Q: The target is galt-1, a beta-1,4-galactosyltransferase from Caenorhabditis elegans: KMSICVPALFGNGYDAKRIVEFIELNTLQGIEKIYIYTNQKELDGSMKKTLKYYSDNHKITLIDYTLPFREDGVWYHGQLATVTDCLLRNTGITKYTFFNDFDEFFVPVIKSRTLFETISGLFEDPTIGSQRTALKYINAKIKSAPYSLKNIVSEKRIETRFTKCVVRPEMVFEQGIHHTSRVIQDNYKTVSHGGSLLRVYHYKDK

The starting binder is an antibody Fv: VH: QVQLVESGGGVVQPGRSLRLSCAASGFTFSSYFMNWVRQAPGKGLEWVAVIWHEGEWEYYADSVEGRFTISRDNSKNTLYLQMNGLRAEDTAVYYCARELYEEWLEFDYWGQGTLVTVSS VL: EIVLTQSPDFQSVTPKEKVTITCRASQQIKSYLHWYQQKPDQSPKLLIKEASESFSGVPSRFSGSGSGTDFTLTINSLEAEDAAAYYCHQYYNYPYTFGPGTKVDIK

Co-folded model of the target and the binder:
Amino acid sequence: KMSICVPALFGNGYDAKRIVEFIELNTLQGIEKIYIYTNQKELDGSMKKTLKYYSDNHKITLIDYTLPFREDGVWYHGQLATVTDCLLRNTGITKYTFFNDFDEFFVPVIKSRTLFETISGLFEDPTIGSQRTALKYINAKIKSAPYSLKNIVSEKRIETRFTKCVVRPEMVFEQGIHHTSRVIQDNYKTVSHGGSLLRVYHYKDK
Amino acid sequence: QVQLVESGGGVVQPGRSLRLSCAASGFTFSSYFMNWVRQAPGKGLEWVAVIWHEGEWEYYADSVEGRFTISRDNSKNTLYLQMNGLRAEDTAVYYCARELYEEWLEFDYWGQGTLVTVSS
Amino acid sequence: EIVLTQSPDFQSVTPKEKVTITCRASQQIKSYLHWYQQKPDQSPKLLIKEASESFSGVPSRFSGSGSGTDFTLTINSLEAEDAAAYYCHQYYNYPYTFGPGTKVDIK
């Protein structure tokens, strides 16, 4: 019913522990499949082992994404290509697809509601193809608040330029990193959610 | 017993500022979102602003954004509303209300309100 | 912004008769709507949550129904103490909004 598309990330620097937390926390929220795009040649041994474990256990779909040329300035365009591929993989199969990075979580505001219940409510209007919501930064240095989705401490300011989307894949023609660029029919809508029911939390690096 | 007591209302001239307080008791203040809701004399309810339980998120009605600031001090169990650039249309009784985010985001307890009159 | 409208603006009703108040949202909000009661010179009090769930201590004569864009508050047998203004409130999206209110009086 729900999937996550994580765009390709080039270069080193991914912490296997963060990936485990991402996958496990989202699985607990009811995410059934996570699509991960990576240049497998650039992964360290710990990360390869971690990703293989989850792929073998059908928690993720790992897609090898290798650019044939030097990628100065291509990093952004490479992400758009993976977003498009992931959208197409979910069209006709997945009810709701999230587009976010490994350090981002879509979280229901109401403690007793599941992510699926929250998203279903936001998409009750059948003409809505995309919900865009603002990011909140989480200070990763707070030791008493690990990646617990229930007790998140964040910065006061809302980052509105870097929004993230959850979509009905079958209604989207062109998906961007921070917005839905085009829906398939003129009467379908992209809407913004102000945050009363759903938030995106972003774990901030220094 | 849950109590919410607003204070700080009064008569002020347009363009001036006023700060409202809402003293909370009888519950764990830091476990709730807090809201200000106002009601012009003889009129309906109008939502003004919300602040989340640790002060990490604030949202404002368009009519007050940029002029009003909601804040809270959990060590004093007090909610605040700083109102700058006051206008005649801000004349209202201002209520504080707690918001329970466990199941429904309902405003289950409200204060008695404090009257703000903005007159030239 | 989600606009809520209410109908009627005002009702004068014979005791023990049925009162029906409607609230309409400018867009689909599922059941993310509460009802508040405000008696003269008092602060509002929560009456119905999530369109249909009675708040603790609310008399059984009060009920709510509806989903999507159309919602109804019903008082099956009006009592004298029910003379009040009734407001719907949506929590689907910020900014939160209230309906303009329905005043109910006793004939």

Where do they meet?

A: Mostly on target loops, around V109 to R113, S154 to K156 and G194 to L197, with neighboring strands and a helix carrying E124. Binder residues are labelled heavy or light and numbered sequentially along each chain. All structures and binding effects here are computed rather than measured, so they may be mistaken.

Q: Heavy E58, in CDR-H2, forms a salt bridge with target K156. What's the binding verdict on E58S?

A: Unfavorable: much weaker predicted binding. The mutant cannot be placed reliably on the target. Serine is short and neutral, so the lost charge pair is the likely cause.

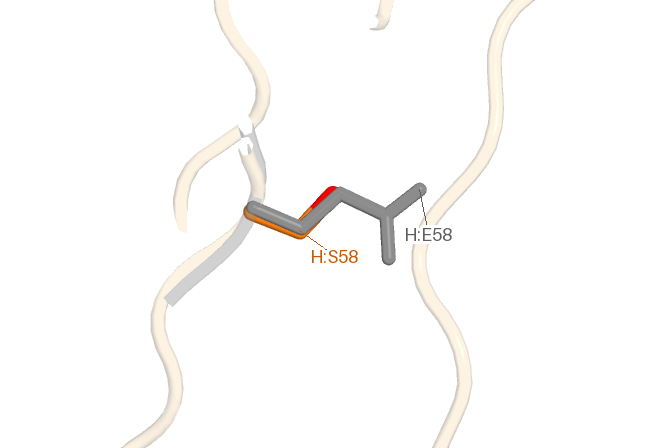
Heavy E58S with the parent overlaid on the mutant's pose, old side chain gray and new orange; target residues, blue in close-ups, are out of range here. In every panel, a dashed line is a polar contact in that particular model; the text goes by what most predictions agree on, which may be fewer bonds.

Q: Heavy L105, in CDR-H3, rests against target I110. With L105I, is binding tightened or loosened?

A: Greatly loosened, by the look of the prediction, and the new contacts are uncertain. Isoleucine is just as hydrophobic but branches nearer the backbone, which suggests that shape matters here.

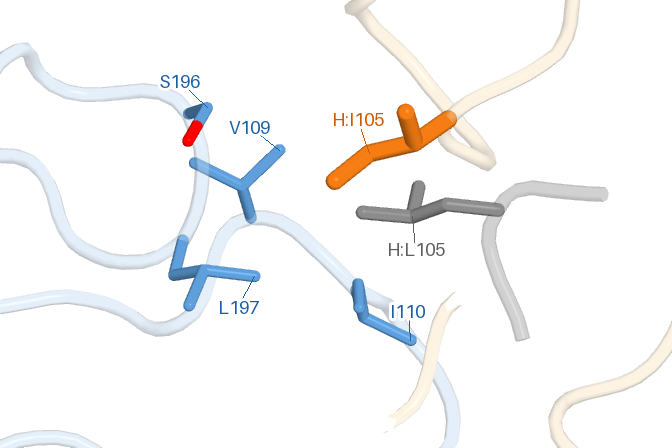
Heavy L105I with target V109, I110, S196 and L197.

Q: Heavy E102, in CDR-H3, lies against target K111, pairs with its charge, and makes backbone hydrogen bonds to target S112. Is binding lower or higher after E102Q?

A: Far lower, as predicted, with no dependable binding geometry. Glutamine cannot keep the salt bridge, though that does not establish charge as the cause.

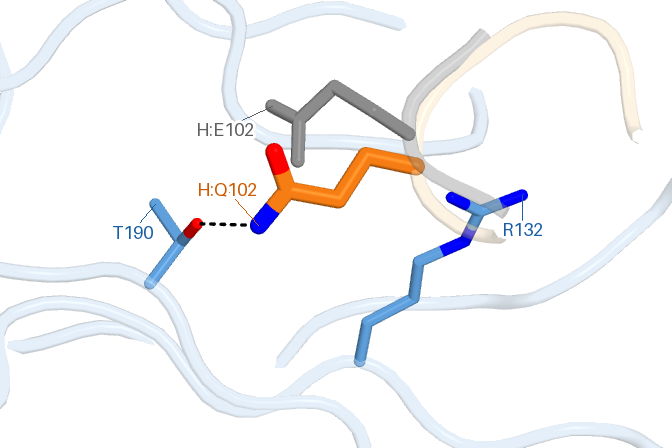
Heavy E102Q, parent overlaid on the mutant's pose, with target R132 and T190.

Q: Light Y32, in CDR-L1, leans on target L197. Does Y32K strengthen or weaken the complex?

A: It is predicted to weaken it sharply, leaving the binder's placement unresolved. A flexible, charged lysine is probably a poor replacement for an aromatic face against leucine.

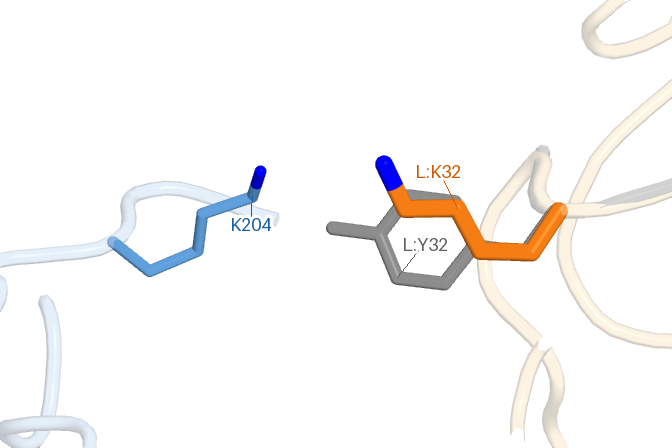
Light Y32K, parent overlaid on the mutant's pose, with target K204.

Q: Light Y92, in CDR-L3, sits against target L122 and hydrogen-bonds to that residue's backbone, while its own backbone bonds to target S196. What's the verdict on Y92H?

A: Unfavorable: computed binding is much weaker, and no trustworthy arrangement emerges. The smaller histidine may be unable to both cover the leucine and reach its backbone. The starting design remains the parent.

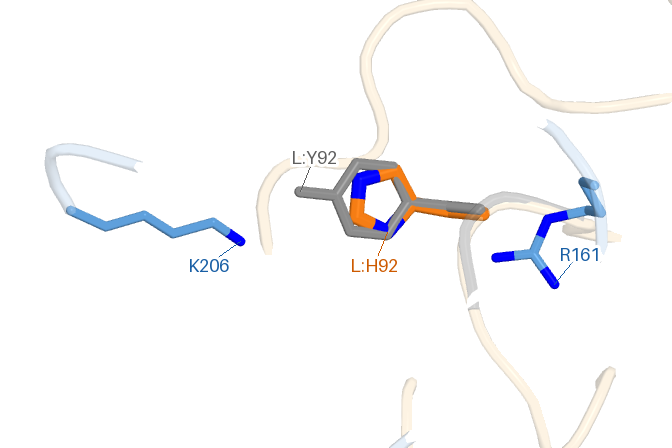
Light Y92H, parent overlaid on the mutant's pose, with target R161 and K206.

Q: Heavy W104, in CDR-H3, only grazes target I110 and R113. Light Q28, in CDR-L1, lies along target E124 and D125. With heavy W104D and light Q28R together, is binding tightened or loosened?

A: Tightened, going by the prediction. Heavy D104 forms a salt bridge with target R113, and light R28 forms one with target E124 while keeping the glutamine's contacts. Backbone hydrogen bonds drop out between heavy E102 and the target S112 main chain, and between heavy E103 and target R113. Better charge matching plausibly outweighs those losses, but neither substitution can be credited alone. This mutant becomes the parent.

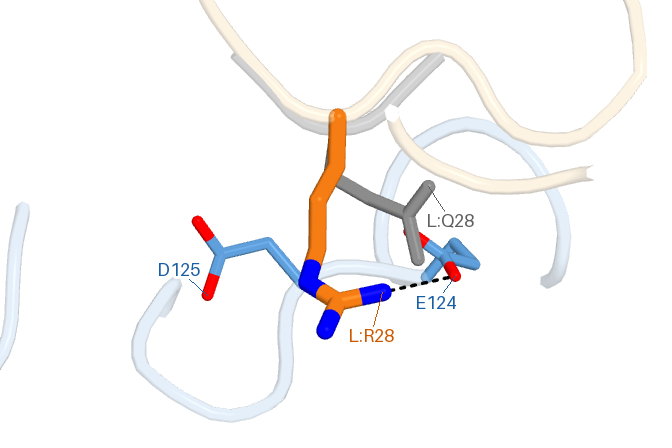
Light Q28R with target E124 and D125.

Q: In this parent, the backbone of heavy E103 hydrogen-bonds to target S112. Is binding lower or higher after E103T?

A: Higher, as modelled. Threonine only brushes target I110, S112 and R113, but heavy E102 regains its main-chain bond with target S112. Removing a charge between acidic neighbors may help CDR-H3 settle. The substitution is carried forward.

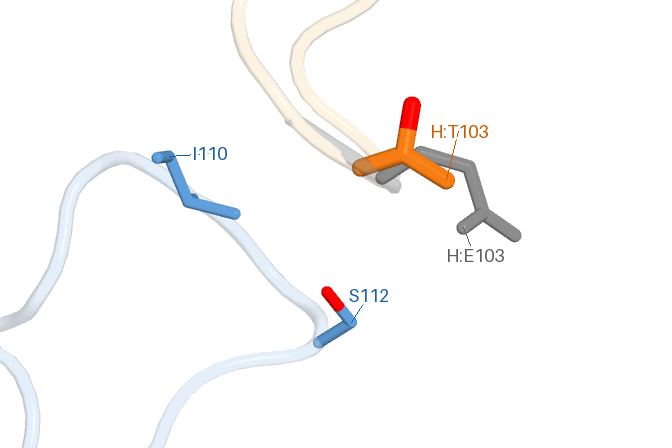
Heavy E103T with target I110 and S112.

Q: Heavy W57, in CDR-H2, now lies across target K136, I138 and R157. Does W57Y strengthen or weaken the complex?

A: It weakens it greatly in the prediction, with no reliable view of the new contacts. Tryptophan's broad ring system probably covers the isoleucine and the nonpolar stems of the basic residues better than tyrosine can.

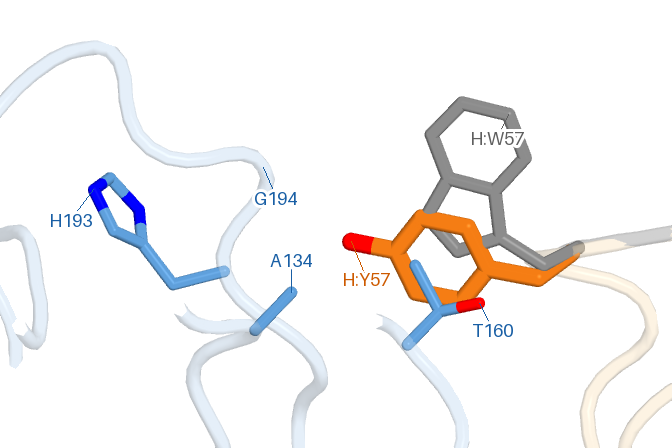
Heavy W57Y, parent overlaid on the mutant's pose, with target A134, T160, H193 and G194.

Q: Heavy L105 still meets target I110. What's the binding verdict on L105V?

A: Unfavorable: far weaker binding is expected, and the pose is uncertain. Valine, like isoleucine, branches at the beta carbon, so both results point to a need for leucine's shape and reach.

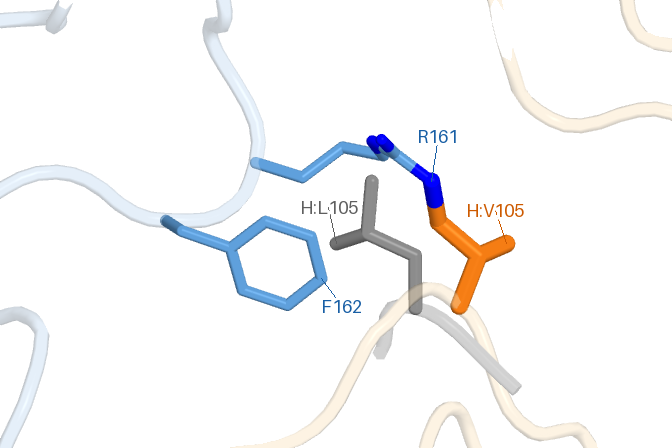
Heavy L105V, parent overlaid on the mutant's pose, with target R161 and F162.

Q: Light R28 touches target E124 and D125, with a salt bridge to the former. With R28D, is binding tightened or loosened?

A: Loosened a great deal, according to the prediction, which finds no convincing placement. Aspartate would put a negative charge beside an acidic patch, probably turning attraction into repulsion.

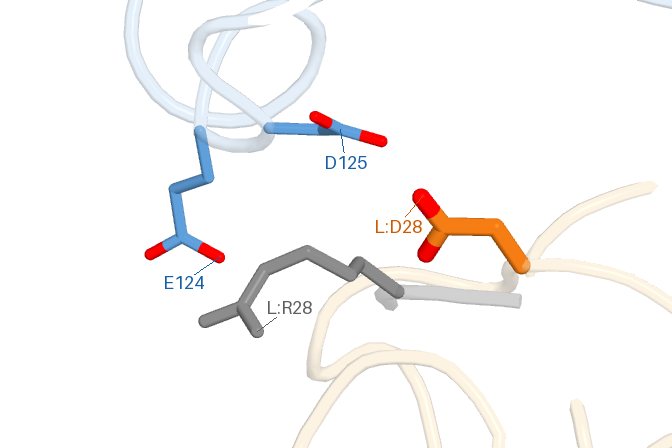
Light R28D with target E124 and D125.

Q: Nearby in CDR-L1, light K30 also rests against target E124. Is binding lower or higher after K30Y?

A: Lower, as computed. Tyrosine contacts target G121 and E124 and makes a backbone hydrogen bond to the latter, while heavy T103 gains one to target S112. However, heavy E102 loses its salt bridge with target K111, and light N93 loses hydrogen bonds to target S192 and H193. The bulky ring may shift the binder, gaining local contact at a cost elsewhere.

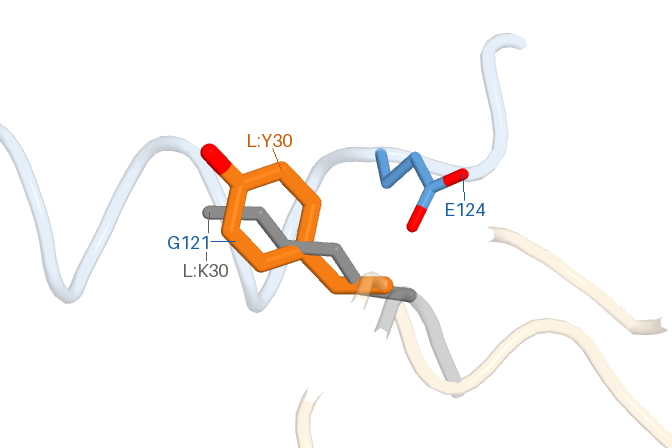
Light K30Y with target G121 and E124.

Q: The parent keeps light K30 against target E124, then. Does K30G strengthen or weaken the complex?

A: It is predicted to strengthen it. Glycine hardly reaches target E124, and light Y91 loses contact with target L197, so the contacts don't explain the gain. Taken with the tyrosine result, it may mean that this loop prefers less bulk or more backbone freedom. This mutant is the new parent.

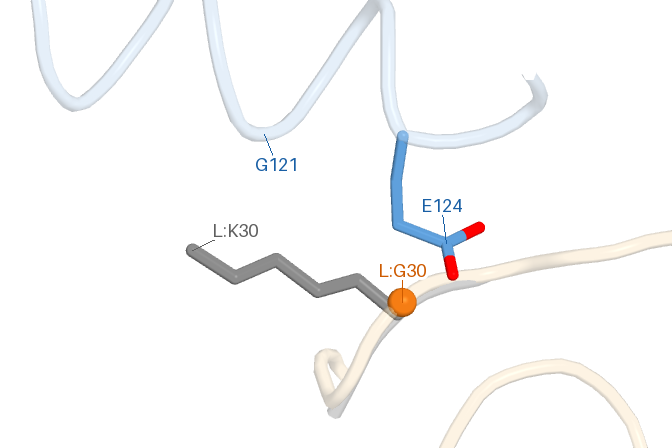
Light K30G with target G121 and E124.

Q: Heavy E102 now holds target S112 through backbone hydrogen bonds, without a salt bridge. What's the verdict on E102Y?

A: Indifferent: no real change in predicted binding, so the parent stays. Tyrosine keeps those bonds, lies against target K111 and hydrogen-bonds to target K150. CDR-H2 gains contacts, while light Y96 leaves target S196. A negative charge thus seems dispensable in this parent, and why glutamine fares so badly in the starting design remains unclear.

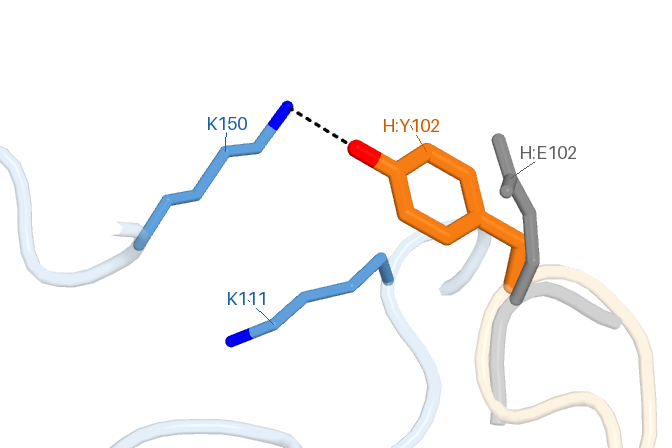
Heavy E102Y with target K111 and K150.

Q: Light Y91 and Y92 both bond to target S196 through their backbones. Light Y92 also covers target L122 and hydrogen-bonds to its backbone and to target Q131. With Y91V and Y92N together, is binding tightened or loosened?

A: Much loosened, by the look of the model. The bonds to target S196 survive, but asparagine loses the contacts with target L122 and Q131. Light Y32 and N93 also let go of target G121 and S192, respectively, despite gains in CDR-H2 and at light R28. Losing light Y92 is a plausible cause, given Y92H, but Y91V may contribute too.

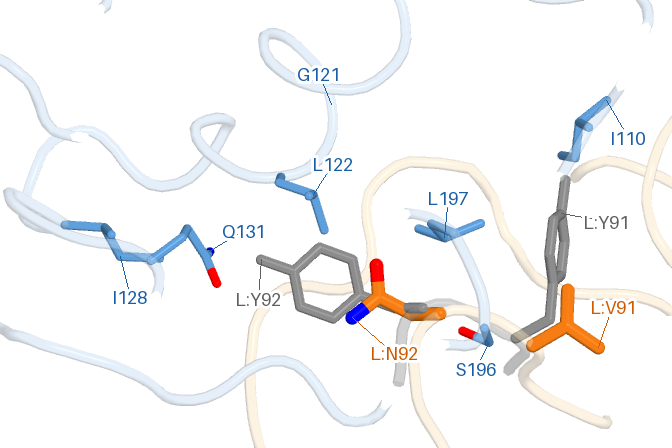
Light Y91V and Y92N with target residues including L122, Q131, S196 and L197.

Q: Light Y96, in CDR-L3, sits against target S196. Is binding lower or higher after Y96H?

A: Neither; predicted binding is essentially the same. Histidine hydrogen-bonds to target S196, and CDR-H2 gains contacts with target K150 and K156, but light Y92 and N93 lose their backbone bonds to that serine. It looks like an even trade, and the parent stays.

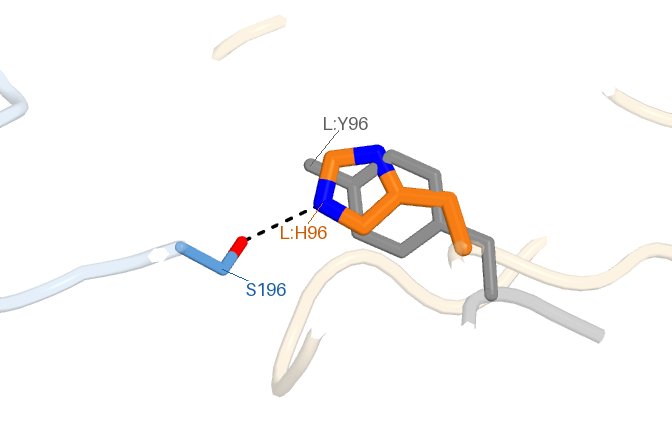
Light Y96H with target S196.

Q: Which design comes out best overall?

A: The one carrying heavy E103T and W104D with light Q28R and K30G. It is predicted to bind far better than the start, with a confidently modelled interface: VH: QVQLVESGGGVVQPGRSLRLSCAASGFTFSSYFMNWVRQAPGKGLEWVAVIWHEGEWEYYADSVEGRFTISRDNSKNTLYLQMNGLRAEDTAVYYCARELYETDLEFDYWGQGTLVTVSS VL: EIVLTQSPDFQSVTPKEKVTITCRASQRIGSYLHWYQQKPDQSPKLLIKEASESFSGVPSRFSGSGSGTDFTLTINSLEAEDAAAYYCHQYYNYPYTFGPGTKVDIK

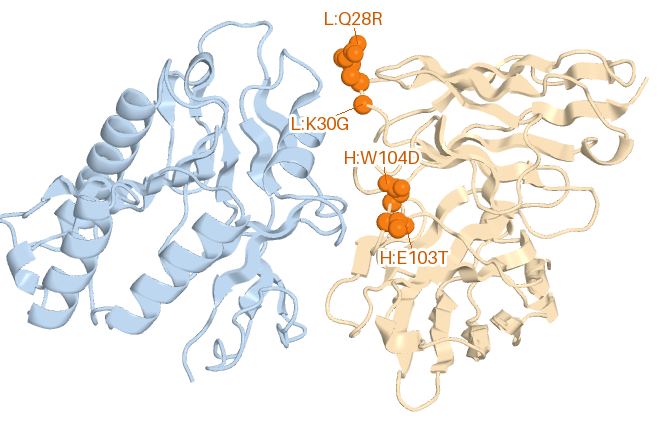
The whole final complex, target pale blue and binder pale orange, with side chains that differ from the start as orange spheres.

Q: What does this target want from a binder?

A: The predictions favor matched charges around closely fitted nonpolar contacts. Acidic side chains suit heavy 58, facing target K156, and heavy 104, which joins light E50 at target R113. Arginine suits light 28, beside target E124 and D125.

For packing, they favor leucine at heavy 105 against target I110, tryptophan at heavy 57 against target K136 and I158, and tyrosines at light 32 and 92 against target L197 and L122. Backbone hydrogen bonds tie CDR-H3 to target K111 and S112, and CDR-L3 to target S196. Threonine at heavy 103 and glycine at light 30 are preferred despite making little contact, while tyrosine at heavy 102 and histidine at light 96 are tolerated.

The predictions argue against an acid at light 28, a bulky ring at light 30, serine at heavy 58, glutamine at heavy 102, beta branching at heavy 105, and smaller or nonaromatic replacements at heavy 57, light 32 and light 92. Even a conservative substitution can be costly here, and added contacts need weighing against those lost elsewhere.